A nanobody against the flagellar protein FliT

A phenylalanine stands out among the charged and aliphatic side chains on a helical face of FliT, a flagellar protein from Desulfitobacterium and the target of this nanobody. All structures and outcomes here come from computational prediction, and real binding could differ.

Target sequence: MTEKTPESLWQDYLFLTKEMLKFLDKKDMELFHDLMSQRERMQTLIEETPDQGFRSSPEGRKLLTEIQGEDQILMSHFQATHSKAKHHHQVAEAYSGGNQRPVNHRNWVR

Starting nanobody: QVQLVESGGGSVQAGGSLRLSCAASGNIDGIKTIGWFRQGPGKEREGVASINTRLDRTYYTDSVKGRFTISQDNAKNTIYLQMNSLKPEDTAMYFCAGGELYLLRALSPSRYDYWGRGTQVTVSS

This is the structural model for those sequences.
């Protein structure tokens, strides 16, 4: 039985996203980064795997909508935690000219 | 090199209990999920229970829910499977497996990287 179907890969991605949020909120940053590293590898595997129409299917749309929602919550909690530890101007400097981009996952540190 | 060694198998009558142990040794820092699997005569290996060693998550196949409990003792690097209310259909070779990924519902053998040699459990009626 293969575990590399698009659905199973995106389900793993969602699982990792939820666990990252849980351990971010518990301030266990070692585990948070370990989970983030695995999610980054999952993202690469997803990009290398033919989608076979999954993302446009009803099941795929539902799953991706849930992932987007969880990722937005994660991003919001991360920014709230790190804006207390770092000044907000750091993001603006990286994307000068007012073109704001979400902090990519590799900047979710310490 | 990771080594997983199962123990605690044996023969019991239906309704009895056994506790299996999986002792992990070697370079185990990368092990993130431990699973128990079983293979009955003429059957494919099937997942029984799994635990994410650093997450508060366990998972069980439906046929063992309420009867089996997976747990860990980090001081001894050991994972236990407590098997209660055993039935003849639980008769199988039981294997411990270790994986380098955090896994949701981790009952697929192909998701695991390291395997023990197994311990026999025989439940007579």
């Amino acid at each position: 039985m293969t575990e590399k179907t698009p659905e199973s890969l995106w389900q793993d991605y969602l699982f990792l996203t939820k666990e990252m949020l849980k351990f971010l909120d518990k301030k266990d940053m070692e585990l948070f980064h370990d989970l983030m590293s695995q999610r980054e590898r999952m993202q690469t595997l997803i990009e290398e795997t033919p989608d076979q129409g999954f993302r446009s299917s009803p099941e795929g749309r539902k799953l991706l909508t849930e992932i987007q929602g969880e990722d937005q919550i994660l991003m919001s909690h991360f920014q709230a935690t790190h804006s207390k530890a770092k000044h907000h101007h750091q993001v603006a400097e990286a994307y000068s000219g007012g073109n704001q981009r979400p902090v990519n996952h590799r900047n979710w540190v310490r | 090199q990771v080594q997983l060694v199962e123990s605690g198998g044996g023969s019991v009558q239906a309704g009895g209990s056994l506790r299996l142990s999986c002792a992990a040794s070697g370079n185990i820092d990368g092990i993130k999920t431990i699973g128990w699997f079983r293979q009955g005569p003429g059957k494919e290996r099937e997942g029984v229970a799994s635990i994410n060693t650093r997450l508060d998550r366990t998972y069980y196949t439906d046929s063992v829910k309420g009867r089996f409990t997976i747990s860990q003792d980090n001081a001894k690097n050991t994972i236990y499977l407590q098997m209660n209310s055993l039935k003849p259909e639980d008769t199988a070779m039981y294997f411990c497996a270790g994986g380098e990924l955090y896994l949701l519902r981790a009952l697929s053998p192909s998701r695991y990287d390291y395997w023990g040699r197994g311990t026999q459990v025989t439940v007579s009626s």

Residues are numbered sequentially along each chain, not by an antibody scheme. Every swap is in the nanobody. Each trial is compared with the reference, the best design so far, and its swaps are dropped unless it becomes the new reference.

What does Y102F do in CDR3, where the tyrosine lies against the target's L31, D34, L35 and Q38 and hydrogen bonds to D34? The variant is far less likely to bind, by the model. No reliable pose emerges. Only a hydroxyl is removed, so its bond to D34 probably helps seat the loop.

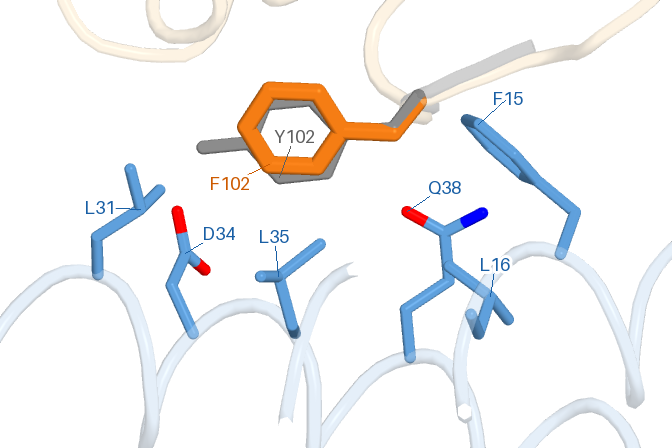
Y102F overlaid on the reference pose near target D34, L35 and Q38, with the old side chain gray, the new one orange and target residues blue. Only one of the repeated predictions is pictured each time, with dashes for its possible hydrogen bonds; the text counts only contacts that most of the models share.

How does L101I fare, given that this CDR3 leucine rests on the target's Q38? It underperforms in silico. The pose shifts, the isoleucine meets target R41, and the nanobody's Y102 loses its backbone hydrogen bond to Q38. Branching nearer the backbone may disturb the loop.

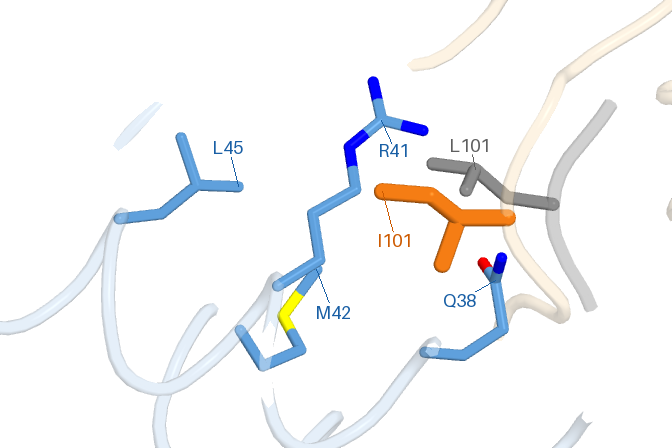
L101I beside target Q38, R41, M42 and L45.

In CDR1, K32 forms a salt bridge with the target's D34, so what follows from K32R? The swap is predicted to strengthen binding, and this design becomes the reference. Arginine keeps the bridge and reaches target Q38, while the nanobody's E100 gains a salt bridge to target R41. The added contacts seem to outweigh having arginine near R41's like charge.

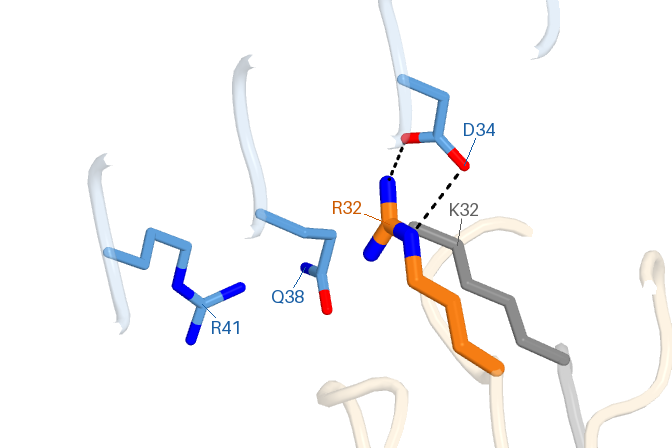
K32R beside target D34, Q38 and R41.

What happens with R105F, at a CDR3 arginine that hydrogen bonds to the target's Q11? The variant is predicted to bind more weakly. The ring only grazes target T2, apparently giving little in return for the lost bond.

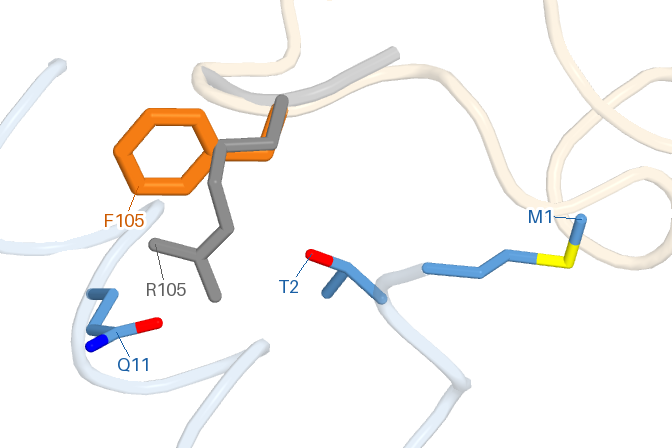
R105F near target M1, T2 and Q11.

What about R105F/A106S/R111L, where R105 bonds to target Q11, A106 has no lasting contact, and R111 touches target K4 and pairs with D12? This combination outperforms the reference in silico and replaces it. F105 now lies against target Q11, D12 and F15, S106 hydrogen bonds to S8 and D12, and L111 meets K4 and L45. Hydrogen bonds and nonpolar packing seem to more than repay the lost salt bridge. Since R105F alone was unfavorable, context matters, but the shares of the other swaps cannot be separated.

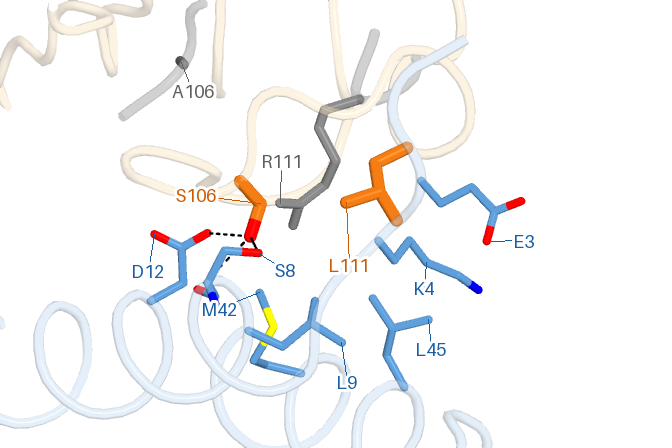
R111L and A106S among target K4, S8, D12 and L45.

How does Y102F behave in this background, where the tyrosine contacts target L16, L35 and Q38 and still bonds to D34? Predicted binding is much weaker. The pose moves, and the ring ends up on target M75, away from its former partners. Again the hydroxyl appears to hold the ring in place.

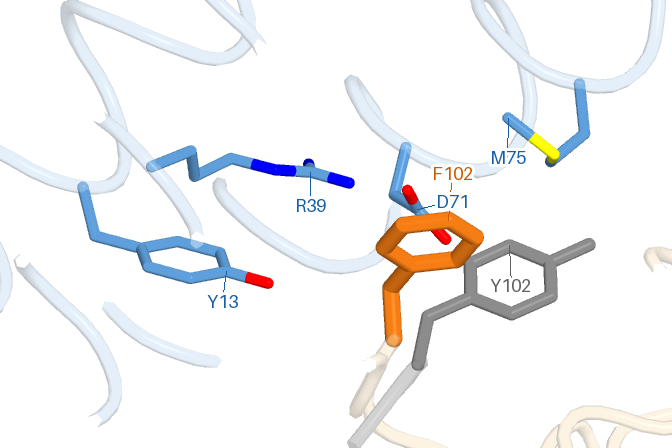
Y102F, with the reference overlaid on the variant's pose, and target Y13, R39, D71 and M75.

What comes of N52K/L104D/F105Y, when N52 in CDR2 and both CDR3 residues touch the target's F15, and L104 and F105 bond to D12 through their backbones? The model finds little difference. K52 only brushes F15, while D104 and Y105 keep their predecessors' contacts. Backbone bonds can survive a change of side chain, which may explain the tolerance, though opposing effects could also cancel.

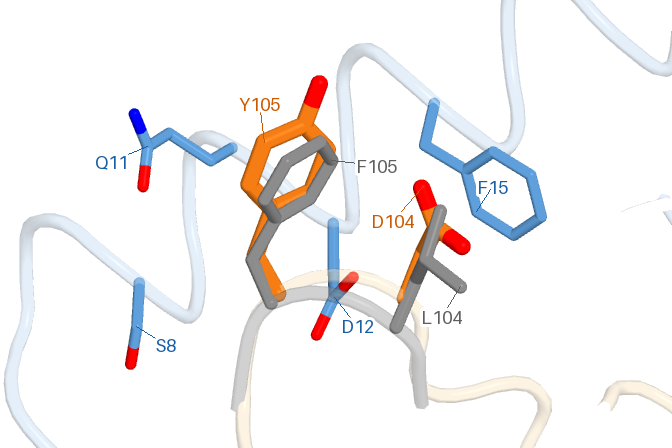
F105Y and L104D beside target S8, Q11, D12 and F15.

And N52L alone, replacing the asparagine that leans on target F15? This design is predicted to bind more tightly and becomes the reference. Leucine touches the same ring, with no new partners. A nonpolar side chain of similar size probably suits an aromatic surface better than an amide does.

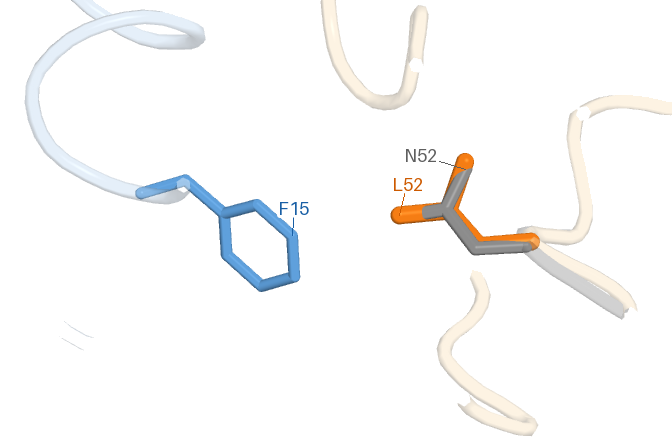
N52L next to target F15.

What is the effect of L111F, where the leucine sits against the target's K4 and L45? Predicted binding is essentially unchanged. Phenylalanine keeps L45 and trades K4 for T5 and L9, while the nanobody's S108 loses some packing. This spot seems to accept either hydrophobic shape.

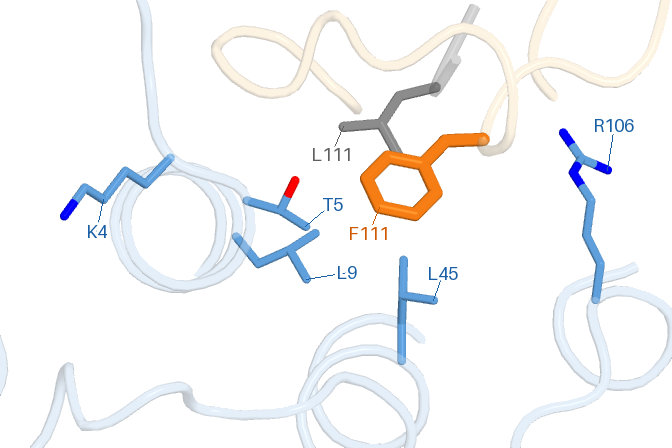
L111F among target K4, T5, L9 and L45.

How does L55F/R57G/L103M turn out? In CDR2, L55 covers target F15, F23 and L31, and R57 touches F15 and pairs with E19; in CDR3, L103 skims target D12 and M42. The variant is less likely to bind, by the model. F55 adds contacts with E19 and L35, M103 remains marginal, and G57 has no stable partner. Losing arginine's contacts may cost more than the larger ring gains, though no swap is tested alone.

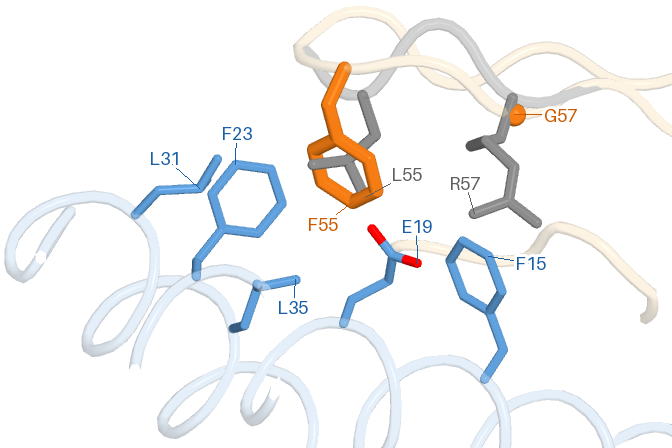
L55F and R57G near target F15, E19, F23, L31 and L35.

Where does R32M lead, given arginine's salt bridge to target D34 and its contact with Q38? The swap is predicted to weaken binding. Methionine scarcely reaches Q38, and the nanobody's R54 also loses its bridge to D34. Length without positive charge seems insufficient beside this aspartate.

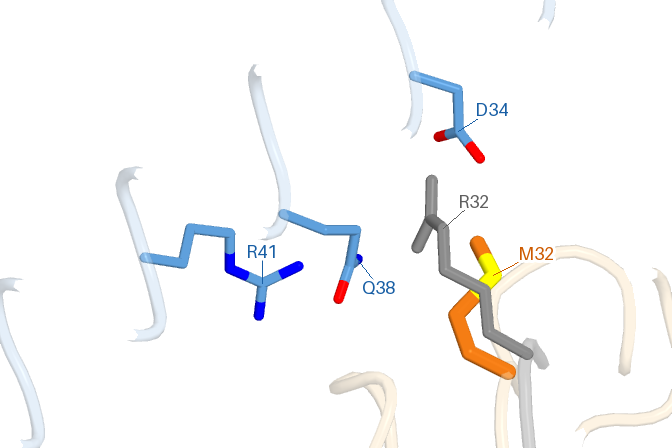
R32M beside target D34, Q38 and R41.

What does L52F do to the leucine's contact with target F15? The design underperforms in silico. The new ring still touches F15, but the nanobody's L55 no longer does, suggesting that the extra bulk crowds a neighbor.

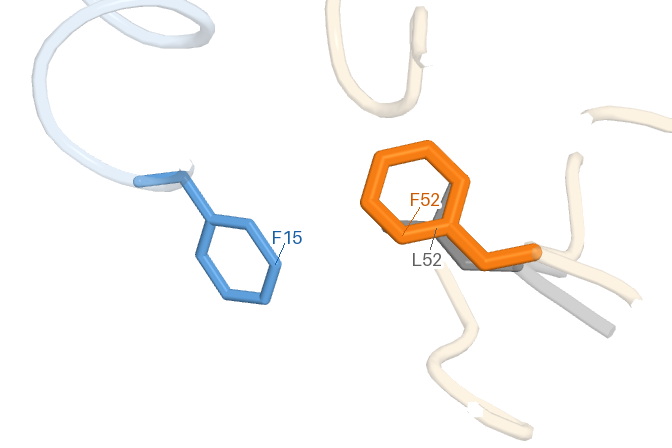
L52F next to target F15.

What if L52P replaces that same leucine against F15? The variant is about as likely to bind as the reference, by the model. Proline keeps the contact, consistent with a preference for modest nonpolar side chains. The nanobody's R57 loses its bridge to target E19, so that pairing may be dispensable.

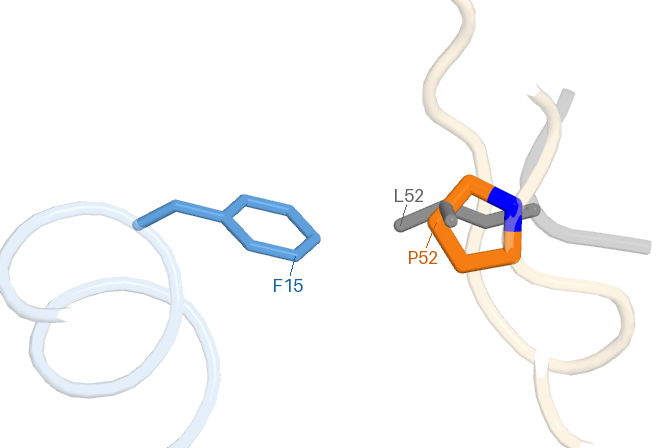
L52P next to target F15.

How does Y102N/F105D/S108R fare, with Y102 at target L16, D34, L35 and Q38, F105 on Q11 and D12, and S108 at E3 and K4? Binding is predicted to be far weaker. The nanobody adopts a different pose: N102 still bonds to D34, D105 pairs with target K22 but lies near the like-charged E19, and R108 just grazes F15. Losing both rings may be responsible, and a bond to D34 does not by itself preserve the pose.

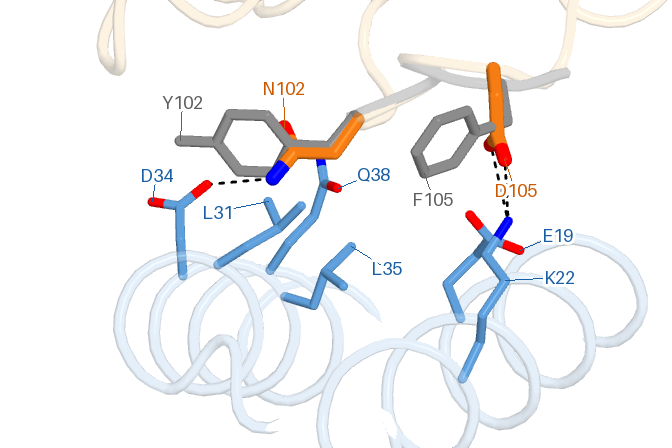
Y102N and F105D, with the reference overlaid on the variant's pose, near target E19, K22, D34 and Q38.

What about Y102G, at the tyrosine that spans target L16, L35 and Q38 and bonds to D34? It underperforms by a wide margin in silico. The model settles on no dependable pose, plausibly because glycine supplies neither packing nor a hydroxyl and loosens the loop.

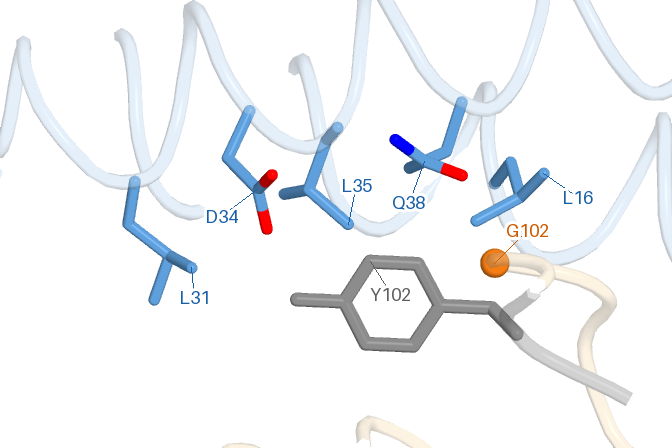
Y102G overlaid on the reference pose near target L16, D34, L35 and Q38.

What follows from R32L/L104Y/S106Y, where R32 pairs with target D34, L104 touches F15 and D12, and S106 bonds to S8 and D12? The model makes this variant much less likely to bind. No trustworthy pose is available to explain why. The missing charge at 32 and crowding by the tyrosines are both possible causes.

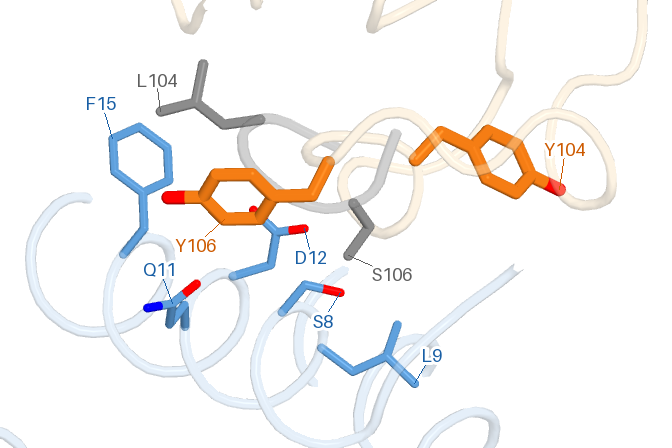
L104Y and S106Y overlaid on the reference pose near target S8, D12 and F15.

The best design overall carries K32R/N52L/R105F/A106S/R111L. It has a confidently modelled interface and is predicted to bind far more tightly than the starting nanobody.

Final nanobody: QVQLVESGGGSVQAGGSLRLSCAASGNIDGIRTIGWFRQGPGKEREGVASILTRLDRTYYTDSVKGRFTISQDNAKNTIYLQMNSLKPEDTAMYFCAGGELYLLFSLSPSLYDYWGRGTQVTVSS

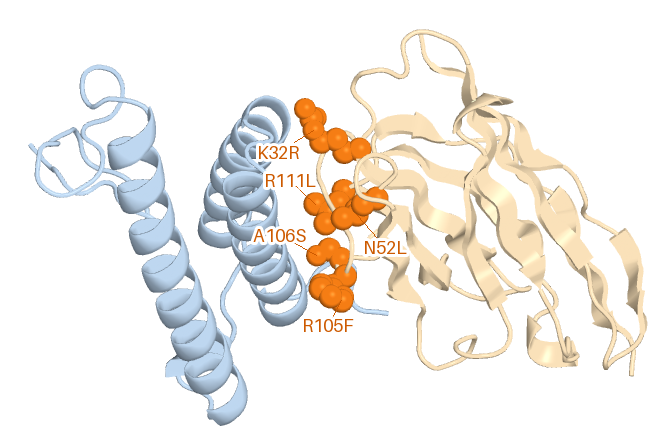
The final complex, with FliT pale blue, the nanobody pale orange and the side chains changed from the start as orange spheres.

The predictions favor, above all, tyrosine at nanobody position 102, with its ring against target L16, L35 and Q38 and its hydroxyl available to D34. That aspartate also favors a positive partner at 32, arginine more than lysine. Target F15 is best met by a modest nonpolar residue at 52, leucine or proline, with the nanobody's L55, R57 and L104 around it. Toward the target's N-terminus, the favored set combines an aromatic residue at 105, serine at 106 bonding to S8 and D12, and leucine or phenylalanine at 111 against L45, although these are supported only as a group. The model argues against replacing Y102, removing the charge at 32, putting isoleucine at 101 or a bulky ring at 52, and introducing F105 without the accompanying swaps.